Fitting a Nanobody to a CoA-Binding Protein

A surface that mixes hydrocarbon with charge poses a double problem: a binder must cover the nonpolar side chains without stranding the polar groups beside them. The site on this CoA-binding protein from a Crocinitomicaceae bacterium was of that kind, with isoleucine, valine, leucine and methionine lying among arginines and glutamates. All structures and binding outcomes described here were computed, and none was measured.

Target sequence: MNLAKKNTVLVLGASPNFNRYSYRAVTELNQQNYDVTAVGRRNGDINGIKIHQTIPTAQYDIITVYLNVQNQRLYEQKLIQLKPKRIILNPGAENPSFEKLAHKNGIEVIVACSLVMLSLRNFELKL

Starting nanobody sequence: QVQLQESGGGLVQAGGSLRLSCAASGRTDGLYLIGWFRQAPGKEREFVATVFFKNDVIVYADFVKGRFTLSRDNAKNMVYLQMNSLKPEDTAVYYCGAVRLNIGGDDLSWTIYWGQGTQVTVSS

The two are predicted to dock like this:
């Protein structure tokens, strides 16, 4: 029995709507044994994972972003302060100015689809 | 669609080097990522190195530890994997893989293209 979680992952822009890619991402991350925190505007849960409306205080290895640039502005400084090892900007979340800011602060940014990465098993970050 | 052809595999002694090549042809514009994967007997296919075209970031599997380097020649539609300091546990069939995203409205799907693979065998 393997009780250890892979990485601690924040899904920023999570939605309780099962048709949204962020819903699928939370579900798949949980199924692949990641420690998932979901944050979004709407209350709800995703297969037992509570959606928080503010980012809980914790260390996150990976932050995957499902917010457009305008909605990202509210979080940009907090994301830098959290100092994750990696930030993934999913389709629709591309933000070149934030990429530059994150790189200046030693944070790796990938512009990629997290669902594809989970399918290919190239999502995991070995620390 | 996209065709991928690997080459450069073979038998090599531990500590040796090989350079794998992947020729991409067909509709190669707009690919989302391309890279190398491997499958040892009795194991699942695992990623080795991928490059994401949106911002040219290369991600390596942890077991690579600087021994392998992914590179591209865009003019020739070639992707390479330089493998140095090879170990017996690197023995596997190595596959070139590429992804295209199919985005339409709210629906996301993707197509994964695989080559036929090239055998790498590392003897002690």

Residues are numbered sequentially along each chain, not by an antibody scheme. The nanobody's three binding loops are CDR1, CDR2 and CDR3. Each candidate made one or two swaps in the baseline, the best design up to that point, and was compared with it.

The first candidate changed Thr50 to Ser in CDR2, which likely made the nanobody a far looser binder. The threonine had formed a hydrogen bond with the target's Asn122, and with serine no reliable complex emerged. Serine retains the hydroxyl, so the missing methyl group may have helped to orient it or to support the loop. The baseline stood.

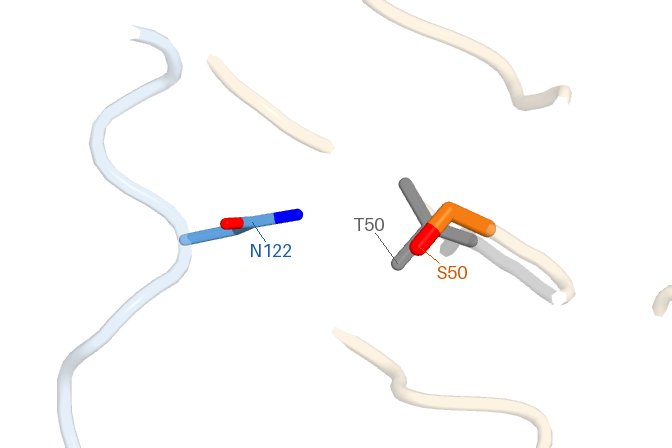
Thr50 to Ser near the target's Asn122, with the old side chain gray, the new one orange and target residues blue. Only one of the repeated predictions is pictured each time, with dashes for its possible hydrogen bonds; some don't hold up in repeat predictions, and the text doesn't count them.

The next candidate combined Phe52 to Trp and Val59 to Asn, both in CDR2. The predicted effect on affinity was severely detrimental. Phe52 had rested against the target's Ile110, Ala112 and Met117, while Val59 had grazed its Arg86, Ile110 and Asn122. The variant could not be placed with confidence. Either the larger ring or the new polar amide could have been responsible, and both were dropped.

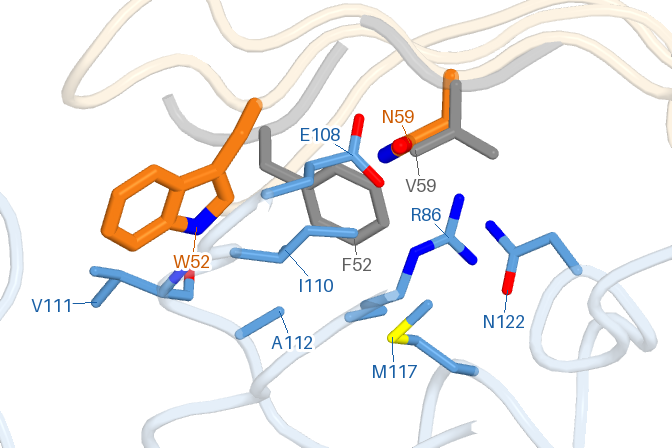
Phe52 to Trp and Val59 to Asn, overlaid on the earlier pose, near target residues including Arg86, Ile110, Ala112 and Met117.

Bearing Val59 to Ala alone, the nanobody was predicted to bind much less strongly. Alanine made no lasting contact with the target. In addition, the binder's Phe47 lost the target's Arg121, and its Asn55 lost both Val111 and the hydrogen bond to the Val109 backbone. Despite its light touch, valine may have helped to position its neighbors, and it was retained.

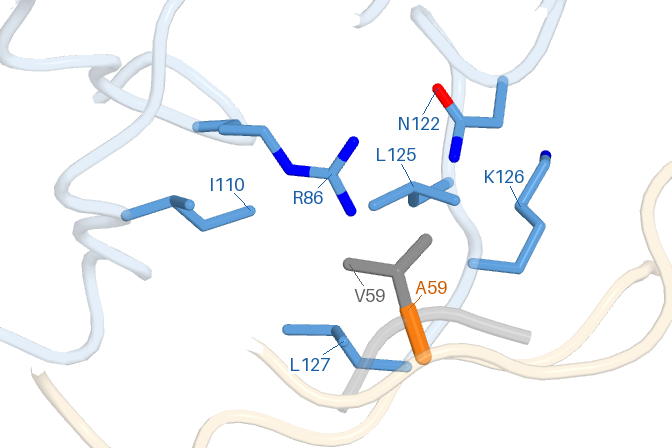
Val59 to Ala, with target residues including Arg86, Ile110 and Asn122.

With Leu33 to Trp in CDR1, engagement with the target likely faded sharply. Leucine had met the target's Leu120, a helical residue also touched by the binder's framework Phe37. No dependable pose was found for the variant, perhaps because this shared space could not hold an indole ring. The swap was discarded.

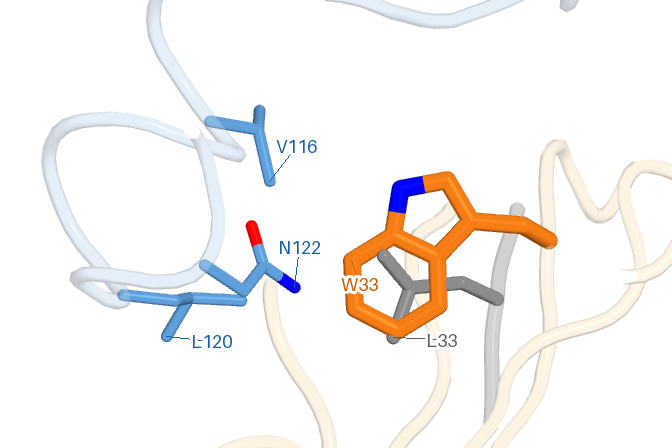
Leu33 to Trp beside the target's Val116, Leu120 and Asn122.

When Val59 to Tyr was introduced into the baseline, predicted binding was greatly weakened. Valine's glancing contacts gave way to no credible arrangement of the two proteins. Since shrinking this residue had also been costly, the position seemed to favor a particular shape, and valine stayed.

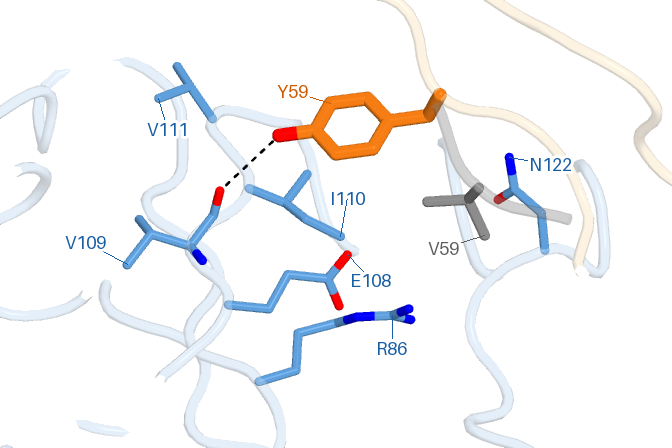
Val59 to Tyr near the target's Arg86, Asn122 and strand residues Glu108 to Val111.

For Asn102 to Arg in CDR3, predicted binding was higher. Neither side chain held a steady contact with the target. Nearby, the binder's Ile103 came to rest against the target's Tyr21, while its Asp106 and Leu108 gave up backbone hydrogen bonds to that tyrosine. The loop may have settled differently, although these exchanges did not clearly explain the gain. This candidate became the baseline.

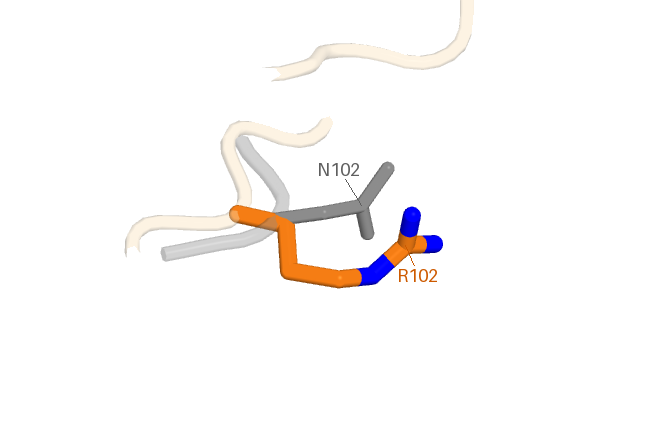
Asn102 to Arg, with no target residue close enough to be drawn.

Trp110 to Asn in CDR3 likely made the nanobody a much looser binder than the new baseline. The indole had spread across Leu115, Val116 and Ser119 on a target helix, and without it the position of the binder was uncertain. A small polar amide presumably could not cover that largely nonpolar surface. Tryptophan was kept.

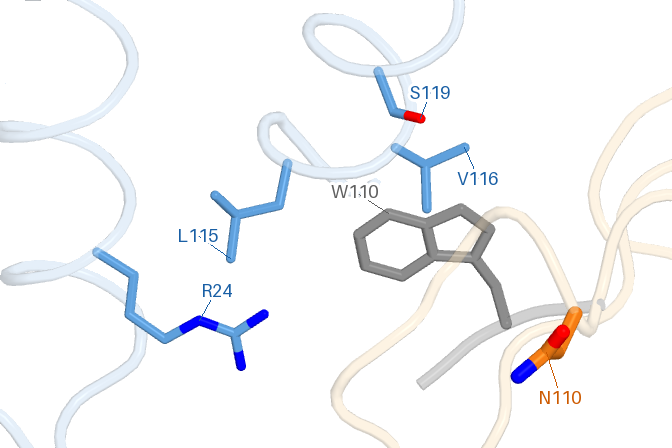
Trp110 to Asn, overlaid on the earlier pose, with the target's Arg24, Leu115, Val116 and Ser119.

The computed effect of Leu101 to Tyr, also in CDR3, was strongly detrimental to affinity. Leucine had nestled against the target's Cys113, whereas the tyrosine variant yielded no trustworthy complex. With the binder's Tyr32 already touching that cysteine, another long, rigid side chain may not have fitted. The baseline was unchanged.

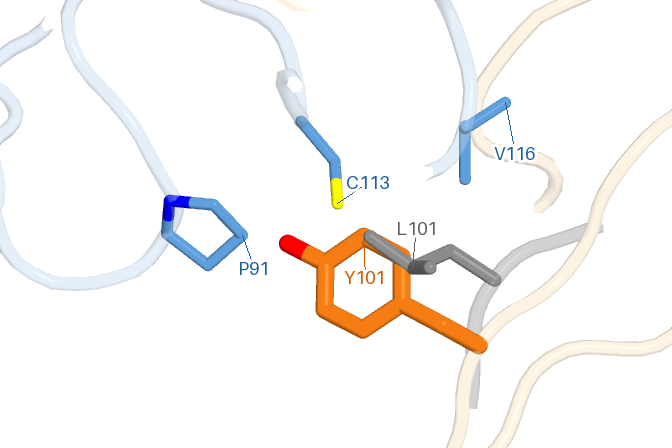
Leu101 to Tyr near the target's Pro91, Cys113 and Val116.

Carrying Asn55 to Phe in CDR2, the nanobody was expected to bind far less strongly. In the baseline, Asn55 lay along the target's Ile110 and Val111 and made hydrogen bonds to Glu99 and to the backbone of Val109 and Val111. Phenylalanine touched Glu99 and Val111 but supplied none of those bonds, and the binder's Phe52 lost the target's Ile110. Contacts gained in CDR1 and exchanged in CDR3 did not compensate. The exposed strand backbone apparently needed a polar partner, and asparagine remained.

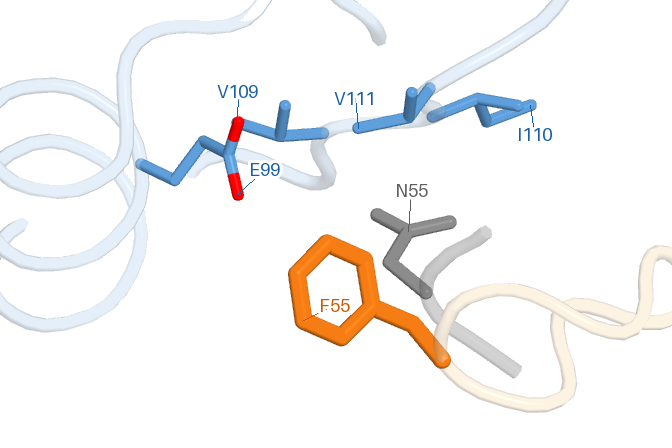
Asn55 to Phe with the target's Glu99, Val109, Ile110 and Val111.

With Val59 to His, engagement likely fell steeply. Histidine made firmer contact with the target's Ile110 than valine had, and the binder gained a salt bridge from Glu44 to the target's Arg121 and a contact from Val99 to Leu120. However, its Tyr32, Phe52 and Lys54 lost the target's Ala112, Ile110 and Val111, respectively. The ring seemed to gain its contact at the expense of the wider fit along the strand, and it was not kept.

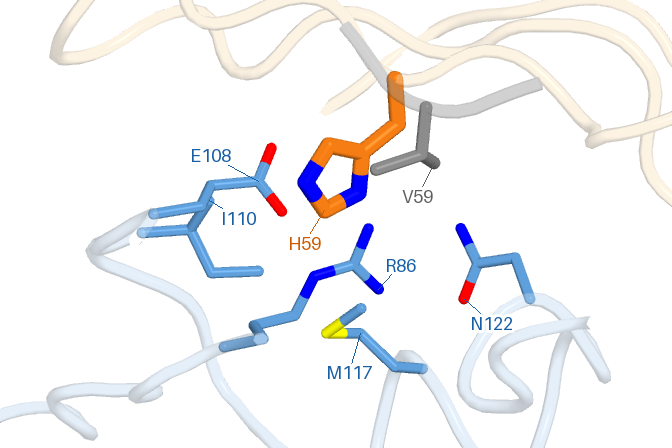
Val59 to His near target residues including Arg86, Ile110 and Asn122.

When Val57 to Met in CDR2 and Gly104 to Leu in CDR3 were introduced together, modelled binding was greatly weakened. Valine had sat against the target's Ile110, but methionine only brushed Val109 and Ile110. Leucine lost glycine's faint contact with the target's Tyr21. The binder's Phe52, Lys54 and Asn55 also lost the target's Ile110, Val111 and Glu99, respectively. The losses clustered in CDR2, but neither swap was tested alone, and both were set aside.

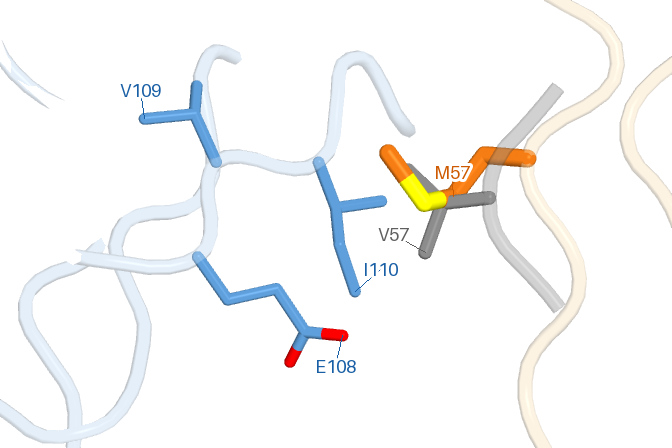
Val57 to Met beside the target's Glu108, Val109 and Ile110.

For Tyr32 to Val in CDR1 together with Phe52 to Val in CDR2, predicted binding was far lower. Tyr32 had covered the target's Ala112 and Cys113 and formed a hydrogen bond with the Cys113 backbone, while Phe52 had covered the adjoining nonpolar patch. No convincing pose remained. Two short valines probably could not span this surface, though their separate costs were unknown. The baseline held.

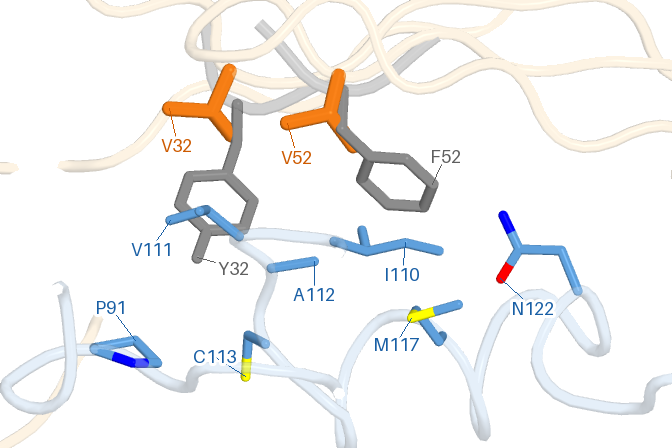
Tyr32 to Val and Phe52 to Val, overlaid on the earlier pose, near target residues including Ile110, Ala112, Cys113 and Met117.

Leu108 to Tyr in CDR3 likely made the binder far looser. Leucine had touched the target's Tyr21, Cys113 and Leu115. Tyrosine kept the first two and added a backbone hydrogen bond to Tyr21, but lost Leu115. The binder's Tyr32 reached the target's Val116, yet its Leu101 left Cys113, Ile103 left Tyr21, and Asn55 lost its bond to the Val111 backbone. The flat ring probably fitted less well than branched leucine, which stayed.

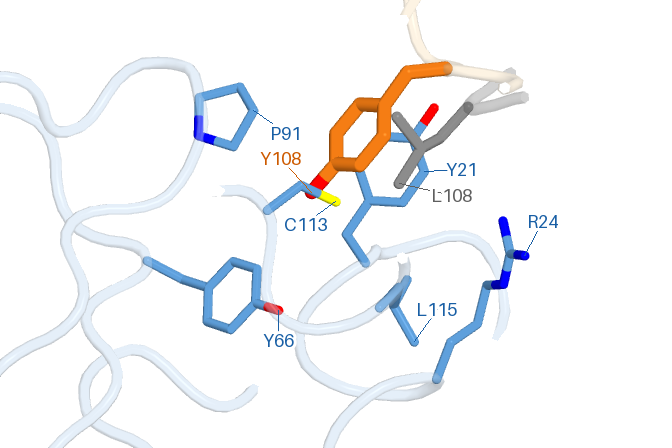
Leu108 to Tyr among target residues including Tyr21, Cys113 and Leu115.

Another candidate paired Asp29 to Ser in CDR1 with Phe53 to Leu in CDR2. The expected effect on affinity was beneficial. Neither position made lasting contact with the target before or after, although the binder's Tyr32 now reached the target's Val116. The benefit may have come indirectly through loop shape, and could not be assigned to either swap. Both entered the baseline.

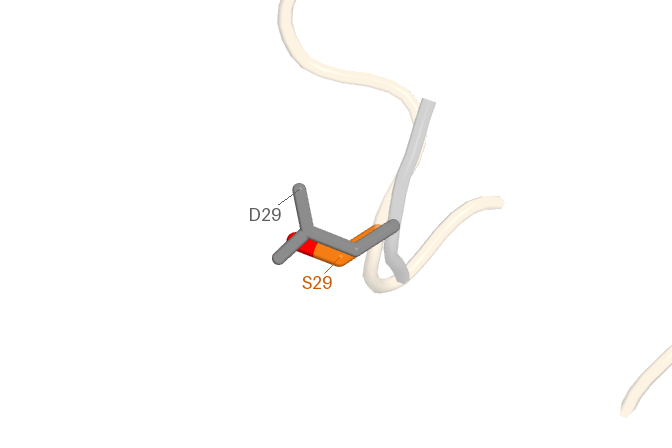
Asp29 to Ser, with no target residue near enough to appear.

Bearing Tyr32 to His in CDR1, the nanobody was predicted to bind more strongly than that baseline. Histidine gave up the target's Val116 but preserved the contacts with Ala112 and Cys113 and the hydrogen bond to the Cys113 backbone. The binder's Lys54 also recovered a salt bridge to the target's Glu94, seen in the starting design. A smaller ring that could still donate a hydrogen bond may have let the loops sit more comfortably. The swap was carried forward.

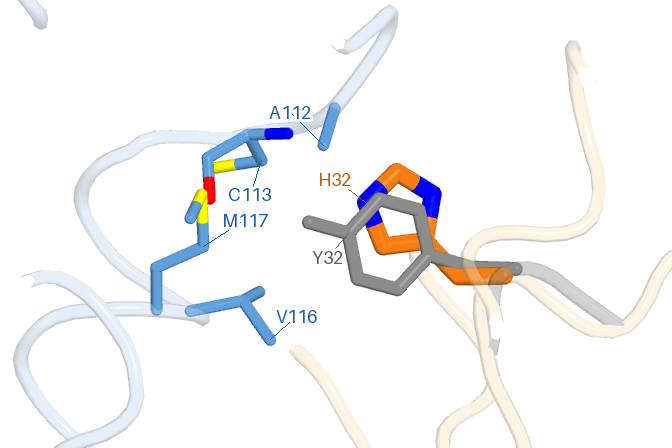
Tyr32 to His with the target's Ala112, Cys113, Val116 and Met117.

With Gly104 to Lys in CDR3, engagement likely remained steady. Neither glycine in this baseline nor lysine had a persistent target contact, although the binder's Asp107 lost its backbone hydrogen bond to the target's Tyr21. The lysine probably pointed into solvent. It offered no evident advantage and was not adopted.

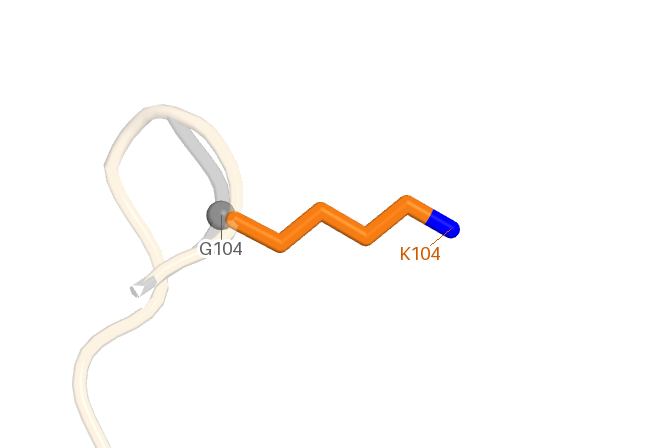
Gly104 to Lys, with no target residue within drawing range.

When Val59 to Glu in CDR2 and Ile103 to Phe in CDR3 were introduced, predicted binding was weakened. Glutamate replaced valine's light contacts with a salt bridge to the target's Arg86, but lay close to the like charge of its Glu108. Phenylalanine kept isoleucine's contact with the target's Pro91 and added Tyr21. The binder's Lys54 lost its salt bridge, and its Gly105 lost a backbone hydrogen bond to Tyr21. Repulsion may have offset the new ion pair, but the swaps could not be judged separately, and neither was kept.

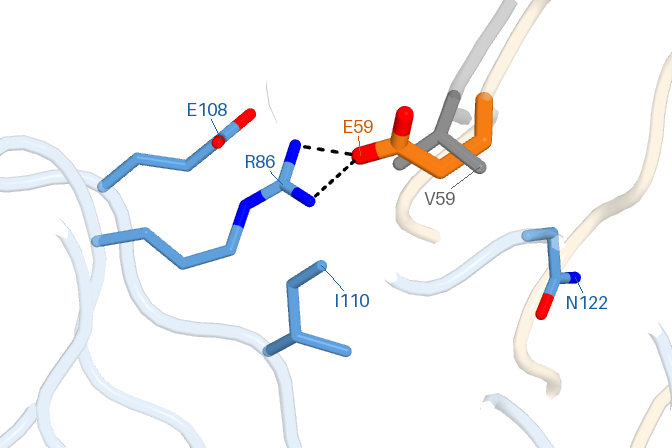
Val59 to Glu near the target's Arg86, Glu108, Ile110 and Asn122.

For Leu101 to Gly with Trp110 to Phe, both in CDR3, computed binding was much lower. Glycine lost the target's Cys113, as did the binder's Leu108. Phenylalanine reached only the target's Val116, abandoning Leu115 and Ser119. Both swaps removed nonpolar bulk and probably left the helix poorly covered, though neither could be blamed alone. The baseline stood.

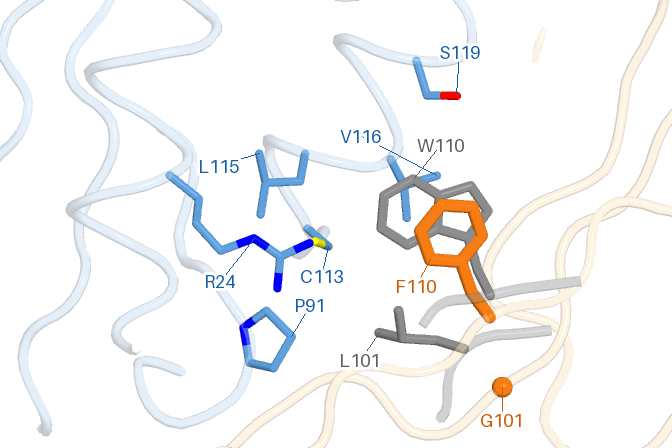
Leu101 to Gly and Trp110 to Phe near target residues including Cys113, Leu115, Val116 and Ser119.

The best design overall therefore carried Asp29 to Ser, Tyr32 to His, Phe53 to Leu and Asn102 to Arg. It was predicted to bind far better than the starting nanobody, and its interface was modelled with confidence.

Final nanobody sequence: QVQLQESGGGLVQAGGSLRLSCAASGRTSGLHLIGWFRQAPGKEREFVATVFLKNDVIVYADFVKGRFTLSRDNAKNMVYLQMNSLKPEDTAVYYCGAVRLRIGGDDLSWTIYWGQGTQVTVSS

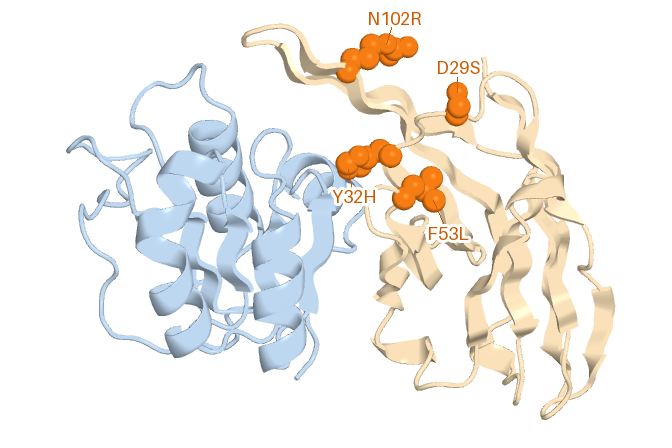
The final complex, with the target pale blue, the binder pale orange and the side chains that differ from the start shown as orange spheres.

The predictions favored closely fitted nonpolar cover across the middle of this site. The binder's Phe52 and Val57 met the target's Ile110, its Leu101 and Leu108 met Cys113, its Leu33 met Leu120, and its broad Trp110 spanned the helix from Leu115 to Ser119. Polar groups were favored where they had definite partners: the binder's Asn55 at the target's strand backbone, Thr50 at Asn122, Lys54 at Glu94, and a compact hydrogen-bonding ring, His32, at Cys113. Small, branched valine at binder position 59 outperformed every candidate that replaced it.

The predictions argued against putting aromatic rings in place of the interface leucines or Asn55, trimming Thr50 or Trp110, and pursuing a new contact at the cost of established ones. Apart from His32, the swaps retained lay at positions without steady target contact, so the favored approach was to preserve the fitted core and vary the loop residues around it.